# Editing a nanobody against a DUF721 protein

The target was a DUF721 domain-containing protein from Burkholderiales.

Target sequence: MASAPRRPGAPPLPSSTLAIGQALAGSEPLALLARRMRESQDRLAAITPLLPPAMRSSVRAGPIDDTGWSLLASSNAVAAKLRQMLPALEAHLRTRGWDGPPLRVKLLGPG

Starting nanobody, numbered sequentially along the chain: QVQLQESGGGLVQPGGSLRLSCAASGTDISYTTTGWYRQAPGKERELVASIRGSGKTKYAESVEGRFTISRDNVKNTLYLQMNSLKPEDTAMYYCRDTAYDSWGQGTQVTVSS

Predicted complex (target, then binder):
Amino acid sequence: MASAPRRPGAPPLPSSTLAIGQALAGSEPLALLARRMRESQDRLAAITPLLPPAMRSSVRAGPIDDTGWSLLASSNAVAAKLRQMLPALEAHLRTRGWDGPPLRVKLLGPG
Amino acid sequence: QVQLQESGGGLVQPGGSLRLSCAASGTDISYTTTGWYRQAPGKERELVASIRGSGKTKYAESVEGRFTISRDNVKNTLYLQMNSLKPEDTAMYYCRDTAYDSWGQGTQVTVSS
């Protein structure tokens, strides 16, 4: 069983057979999420040299799935500039050996 | 960090078959260009087959029709099915992820009569 510490007030840990299954099931969705997040960050790193230096801190890596990869812009002005750049960014990714999904620009929420 | 681990090489007679595997971690090969390269003694490393994230494949002329590249996106594993093997296919075979410019350590394929 994966050894999770038990704290007062927590539900009782089921017997040893269930604890192993719960640990494995819990780790697969988190592992996929972590892999997708790392991929998103690595793609951002690949395109960062194409971004104006002043803009680089205003762009963050967003979610990636089969339908799209999102870049998160800190303002409407940054988002507009990124949208103008999308064809060049996608071409650069392809040249570097990255294929789809399509690139999207989303506004990073306040805060 | 990207890691690529090849397996499935070995000694085989001419006309035989082998299936190479490359288990990848730290990359999602459904979105990167990956491929197989080979290097025979005294020769430069050459592309054997590649597959893009989109699924589009490319083969060296010398292996087309005999080798098939494929992948399992759930296992994050790249394959090379090698049929009708010839002595000139003898080489160290390497897996590469082009997006990360990462290479495996290689697996030896030896075709001898």

All structures and outcomes below were computed, and none was confirmed by experiment.

## Contacts across the three CDRs

Round 1 made Gly26→Lys + Tyr31→Phe + Thr32→Arg in CDR1. Gly26 had no stable contact, Tyr31 hydrogen-bonded to target Asp65, Asp66 and Asp99, and Thr32 lay against target Trp98. Compared with the starting design, the edits produced tighter predicted binding, and the variant became the reference. Arg32 stayed on Trp98 and added a salt bridge to target Glu39, a plausible source of the gain, although no edit was isolated. Phe31 traded the hydroxyl's bonds for packing on target Ile64 through Asp66, while Lys26 only grazed target Arg35.

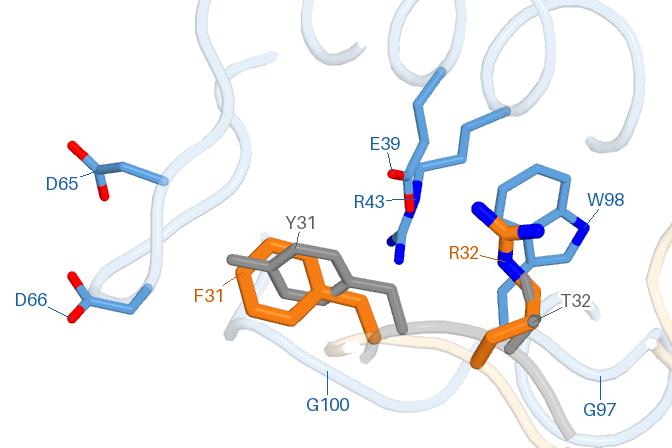
Tyr31→Phe + Thr32→Arg near target Glu39, Asp66 and Trp98, with old side chains gray, new ones orange and target residues blue. Dashes in these pictures mark polar contacts in a single prediction; only those that persist from model to model count as bonds in the text.

Round 2 tried Arg52→Tyr + Gly53→His in CDR2. Arg52 formed a salt bridge with target Asp99, which Gly53 only brushed. Predicted affinity worsened. His53 packed on target Asp99 and Gly100, but the salt bridge disappeared, as did the backbone bond from binder Phe31 to Asp99. The added packing probably could not repay those losses.

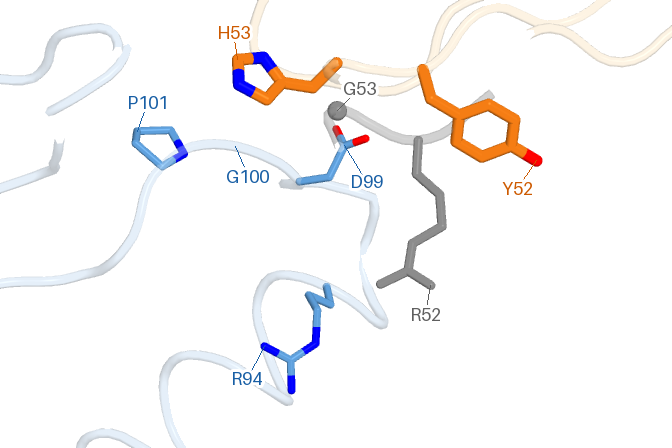
Arg52→Tyr + Gly53→His beside target Arg94, Asp99 and Gly100.

Round 3 tested Tyr100→Trp in CDR3, where the tyrosine hydrogen-bonded to target Asp42 and rested on Asp42 and Trp98. The binder was predicted to be far looser than the reference, and no reliable bound structure emerged. The larger indole presumably could not reproduce the placement of tyrosine's ring and hydroxyl.

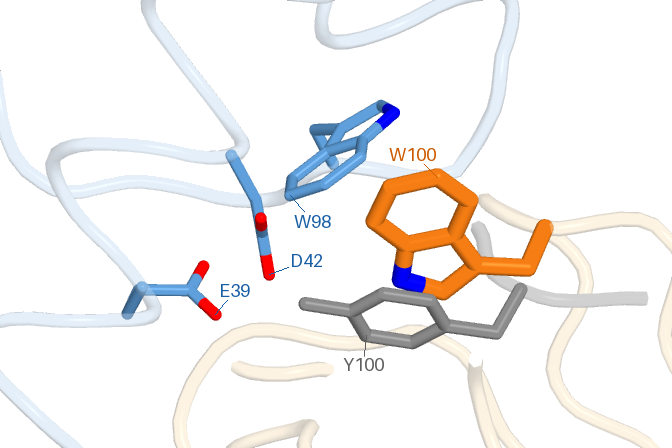
Tyr100→Trp near target Glu39, Asp42 and Trp98.

Round 4 combined Phe31→Tyr + Gly53→Gln + Tyr100→Trp. Phe31 packed on target Ile64 through Asp66, Gly100 and Pro101, Gly53 skirted target Asp99, and Tyr100 bonded to target Asp42. The model reported severely impaired binding and could not place the binder with confidence. Trp100 had done as much alone, so little could be learned about the other edits.

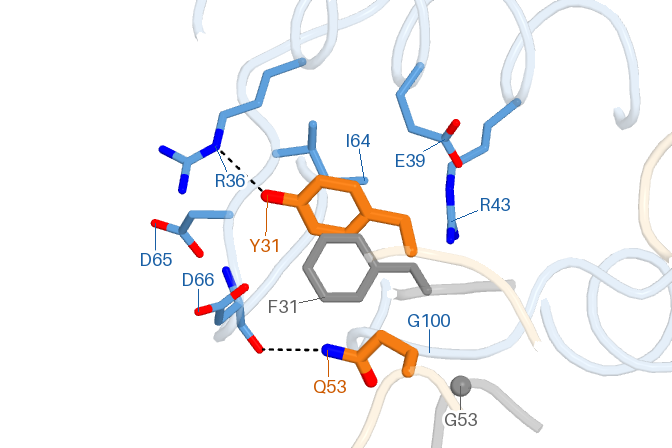
Phe31→Tyr + Gly53→Gln, with target Glu39, Asp66 and Gly100 among the residues drawn.

Round 5 paired Asp28→Phe + Thr98→Ser. Asp28 in CDR1 made a salt bridge with target Arg36, and Thr98 in CDR3 packed on target Gly97. The pair produced looser predicted binding. Phe28 settled on target Leu32 and Arg35, but Ser98 made only glancing contact, and binder Ser54 lost its hydrogen bonds to target Asp99. Weaker contact with that target loop may have contributed.

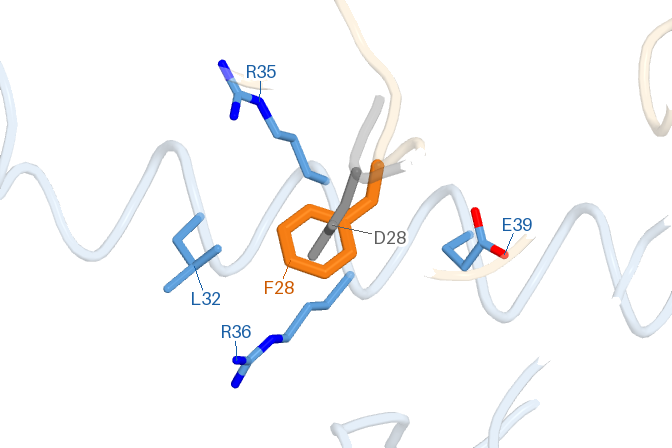
Asp28→Phe beside target Leu32, Arg35 and Arg36.

## Around the target's Gly97–Pro101 loop

Round 6 made Ala99→Val in CDR3, where the alanine sat against target Gly97 and Trp98. Predicted affinity declined. Valine touched the same residues, but binder Arg32 came off Trp98 and Phe31 came off target Asp66 and Gly100. The branched side chain probably needed more room than the site offered and displaced CDR1.

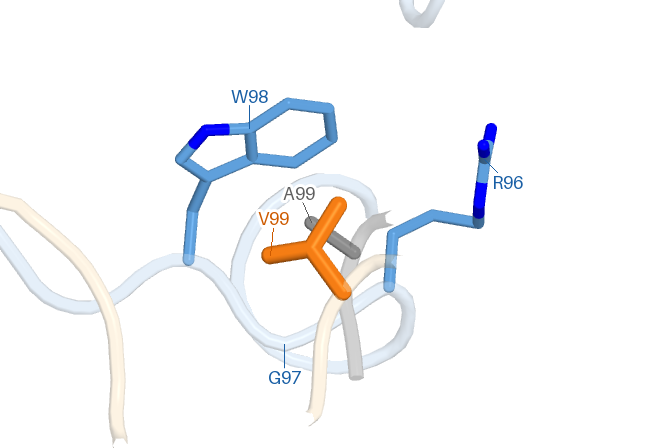
Ala99→Val against target Arg96, Gly97 and Trp98.

Round 7 tested Arg32→Gly, removing the side chain that paired with target Glu39 and lay on target Trp98. The prediction was for a much looser binder than the reference. Glycine merely skimmed the target loop. This single edit showed the value of the arginine, whose length probably let it cover an aromatic surface while delivering a positive charge to the glutamate.

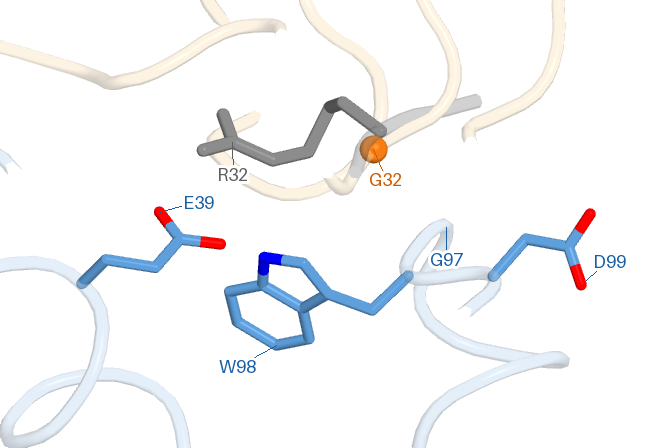
Arg32→Gly near target Glu39, Gly97 and Trp98.

Round 8 introduced Asp28→Ser + Thr33→Leu in CDR1. Asp28 held the salt bridge to target Arg36, while Thr33 packed on target Gly97 and bonded to it backbone to backbone. Modelled binding improved, and this variant became the reference. Ser28 gave up the salt bridge, which was evidently dispensable here. Leu33 kept threonine's contacts, and binder Arg52 gained a hydrogen bond to the backbone of target Arg94. Leucine may have covered Gly97 better, but the edits were never separated.

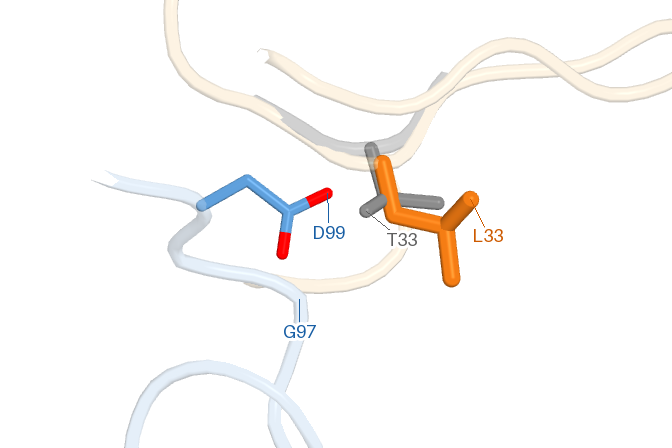
Thr33→Leu beside target Gly97 and Asp99.

Round 9 made Leu33→Phe + Arg52→Tyr + Tyr100→Leu, replacing the binder's contacts with target Gly97, with Arg94 and Asp99, and with Asp42 and Trp98, respectively. The edits produced far looser predicted binding, with no dependable model of the complex. Neither a tyrosine at 52 nor a leucine at 100 could supply the original polar interactions in full, but the blame could not be divided.

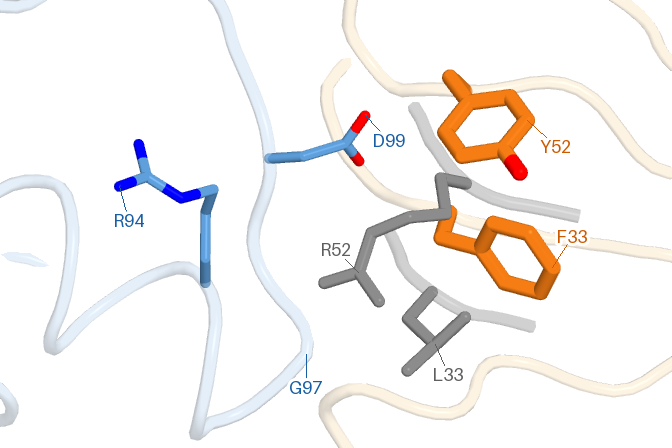
Leu33→Phe + Arg52→Tyr near target Arg94, Gly97 and Asp99.

Round 10 tried Ala99→Leu + Tyr100→Phe. Ala99 packed on target Gly97 and Trp98 and bonded to the Arg96 backbone, while Tyr100 bonded to target Asp42. Predicted affinity fell sharply, and the binding mode was left uncertain. Crowding by leucine, loss of the tyrosine hydroxyl, or both could have been responsible.

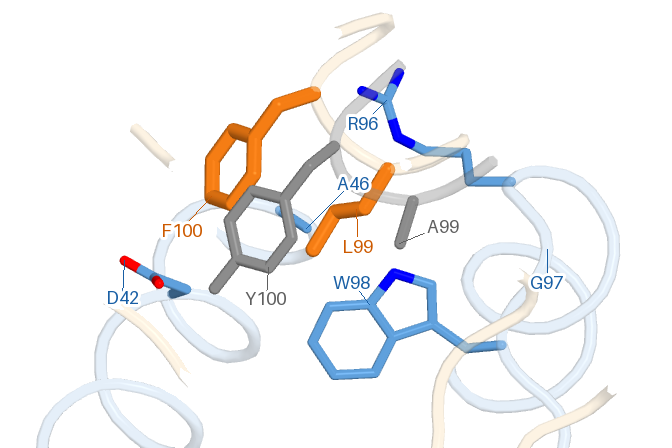
Ala99→Leu + Tyr100→Phe near target Asp42, Gly97 and Trp98.

Round 11 combined Phe31→Gln + Thr98→Ser. Phe31 lay on target Asp66 and Asp99 through Pro101, and Thr98 lay on target Gly97. The binder was predicted to be on par with the reference, which was retained. Gln31 kept only the backbone bond to Asp99, Ser98 hardly reached the target, and binder Arg32 lost its salt bridge to target Glu39. The contacts did not explain why these losses were tolerated.

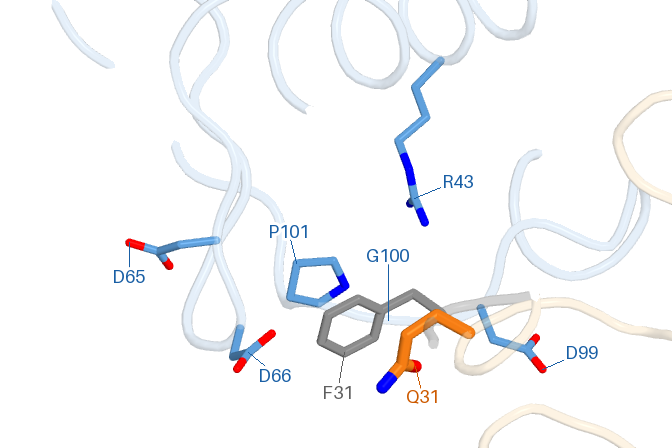
Phe31→Gln near target Asp66, Asp99 and Pro101.

Round 12 tested Phe31→Tyr + Tyr100→Trp, changing the ring beside target Asp66 and Pro101 and the ring beside target Asp42 and Trp98. The model indicated greatly impaired binding. This time a structure could be interpreted: Tyr31 regained its bonds to target Asp65 and Asp66, while Trp100 packed on Asp42 and Trp98 without hydrogen-bonding to Asp42. That missing bond offered a likely explanation for tryptophan's earlier effect as well.

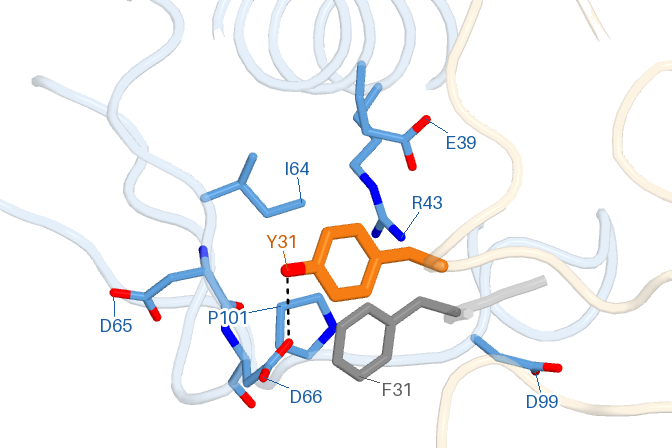
Phe31→Tyr beside target Asp65, Asp66 and Pro101.

## CDR3 and the neighbouring loops

Round 13 made Thr98→Val at the binder position packed on target Gly97. Compared with the reference, the edit produced tighter predicted binding and was carried forward. The contacts were unchanged. Valine has nearly the shape of threonine, with a methyl in place of the hydroxyl, so it probably kept the fit while avoiding the cost of burying a polar group.

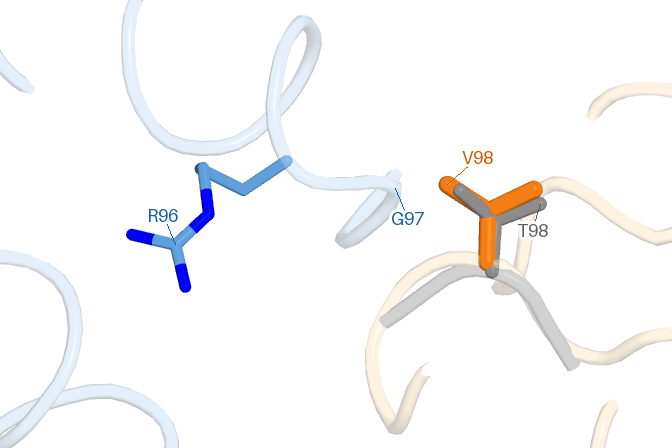
Thr98→Val beside target Arg96 and Gly97.

Round 14 introduced Arg32→Lys + Arg52→Lys + Ser54→Arg. Arg32 engaged target Glu39 and Trp98, Arg52 engaged target Arg94 and Asp99, and Ser54 brushed Asp99. Predicted affinity worsened greatly. Lys32 preserved the salt bridge and packing, and Arg54 reached target Gly100, but Lys52 made no lasting contact and binder Val98 left target Gly97. Position 52 may have needed arginine's reach and broad guanidinium group as well as its charge.

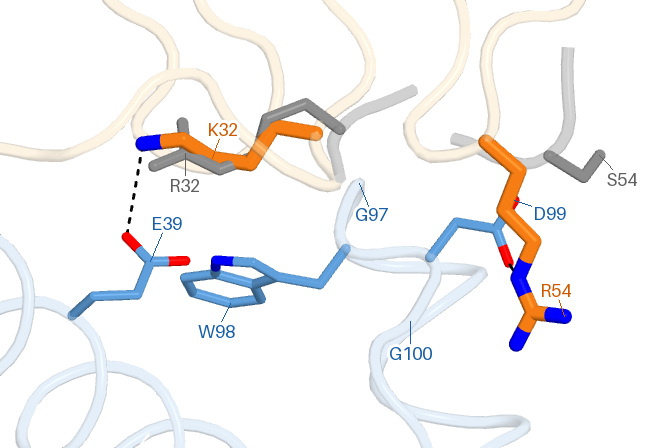
Arg32→Lys + Ser54→Arg near target Glu39, Trp98 and Gly100.

Round 15 tried Thr27→Ile + Arg32→Lys + Tyr100→His. Thr27 in CDR1 grazed target Glu39, Arg32 paired with it, and Tyr100 contacted target Asp42 and Trp98. The binder was predicted to be looser than the reference. Ile27 packed on target Arg38, Lys32 kept the salt bridge, and His100 bonded to Asp42 and touched Trp98 but no longer packed on Asp42. This was the mildest loss among variants lacking Tyr100, perhaps because histidine preserved both a ring and the hydrogen bond.

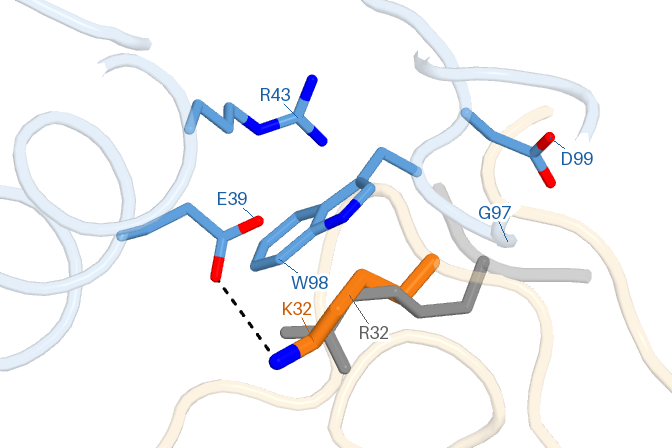
Arg32→Lys near target Glu39, Arg43 and Trp98.

Round 16 combined Ser28→Arg + Gly53→Asp + Tyr100→Gln. Ser28 had no persistent contact, the Gly53 backbone bonded to target Asp99, and Tyr100 bridged target Asp42 and Trp98. Modelled binding was severely impaired, and no trustworthy complex was obtained. Asp53 would have placed a negative charge beside Asp99, and Gln100 lacked a ring to lay on Trp98, so either might have contributed.

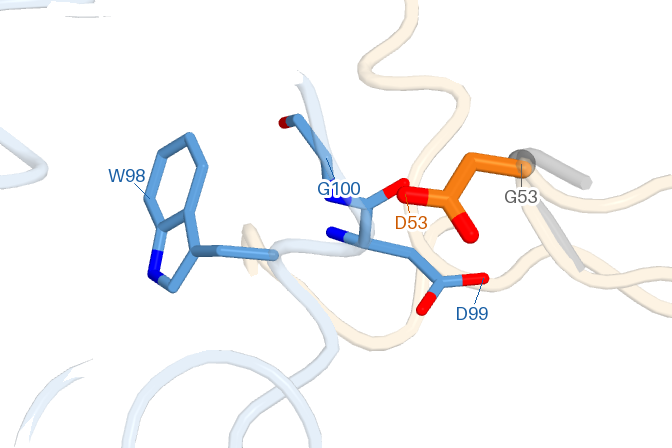
Gly53→Asp, laid onto the reference's pose, near target Trp98, Asp99 and Gly100.

Round 17 tested Val98→Arg at the contact with target Gly97. The edit produced much looser predicted binding. Arginine still packed on Gly97, although binder Phe31 lost its packing on target Asp99. A long, charged side chain was probably costly to accommodate where a compact nonpolar one had fitted.

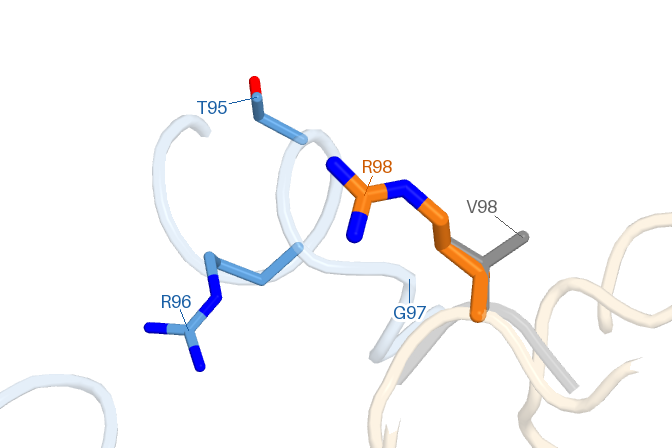
Val98→Arg beside target Thr95, Arg96 and Gly97.

Round 18 returned to Ala99→Val, now next to binder Val98, with the alanine still against target Gly97 and Trp98. Predicted affinity dropped steeply. Valine again kept the local contacts while others shifted: binder Phe31 stopped packing on target Asp99, and binder Gly53 lost its bond to that residue. New CDR1 packing on target Arg35, Arg38 and Ile64 did not compensate, again suggesting that bulk at 99 unseated the other loops.

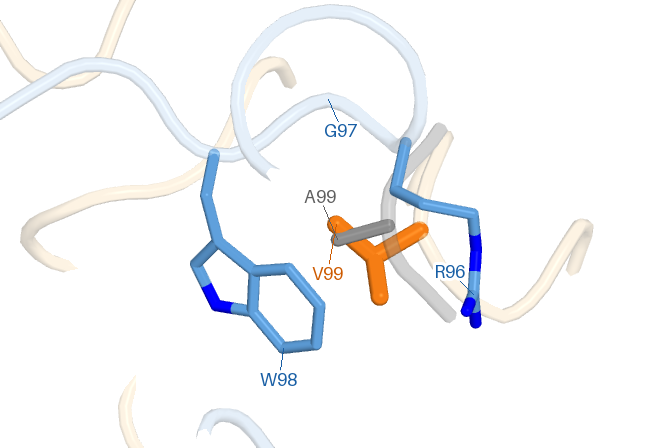
Ala99→Val near target Arg96, Gly97 and Trp98.

Round 19 paired Phe31→Tyr + Val98→Asn. Phe31 packed on target Asp66 and Asp99 through Pro101, and Val98 on target Gly97. The prediction was for a far looser binder, and the reference stood. Tyr31 hydrogen-bonded to Asp66 but kept its packing only on Pro101, Asn98 scarcely met the target, and binder Arg32 lost its salt bridge to target Glu39. A poor fit for asparagine was plausible, although round 11 had tolerated similar losses and the tyrosine could have shared the blame.

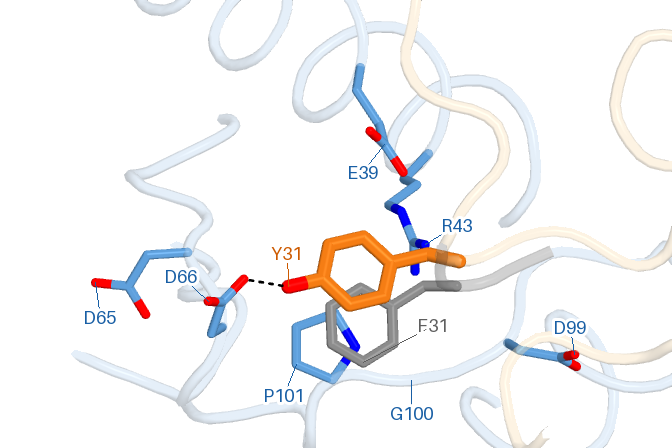
Phe31→Tyr near target Asp66, Gly100 and Pro101.

## The interface as a whole

The best design came from round 13 and carried Gly26→Lys + Asp28→Ser + Tyr31→Phe + Thr32→Arg + Thr33→Leu + Thr98→Val. It was predicted to bind far better than the starting nanobody, with moderate confidence in the modelled interface.

Final sequence: QVQLQESGGGLVQPGGSLRLSCAASKTSISFRLTGWYRQAPGKERELVASIRGSGKTKYAESVEGRFTISRDNVKNTLYLQMNSLKPEDTAMYYCRDVAYDSWGQGTQVTVSS

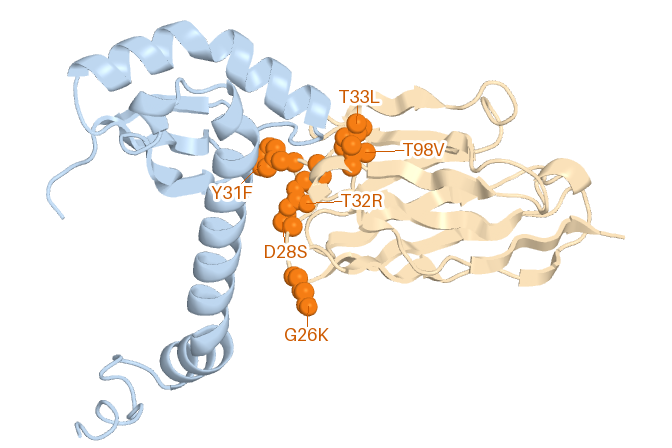
The whole final complex, with the target pale blue, the binder pale orange and the side chains that differ from the start shown as orange spheres.

The predictions favored a binder that fitted closely along the target's Gly97–Pro101 loop and reached the helix bearing Glu39 and Asp42. Binder position 100 called for tyrosine, with a ring on target Trp98 and a hydroxyl for Asp42, and every variant that replaced it fared worse. Position 32 favored a long, positive side chain spanning target Trp98 and Glu39. Arginine at 52 served target Asp99 and the Arg94 backbone, though it was only ever changed alongside other residues.

Around target Gly97, the predictions favored compact valine at binder position 98, small alanine at 99 and, less certainly, leucine at 33. Phenylalanine at 31 and glycine at 53 both bonded to target Asp99 through their backbones, and the ring at 31 appeared replaceable in one combination. The changes to avoid were added bulk at 99, arginine at 98, loss of the side chain at 32 and replacement of Tyr100. New packing at the edge of the site never rescued predicted binding when these central positions were disturbed.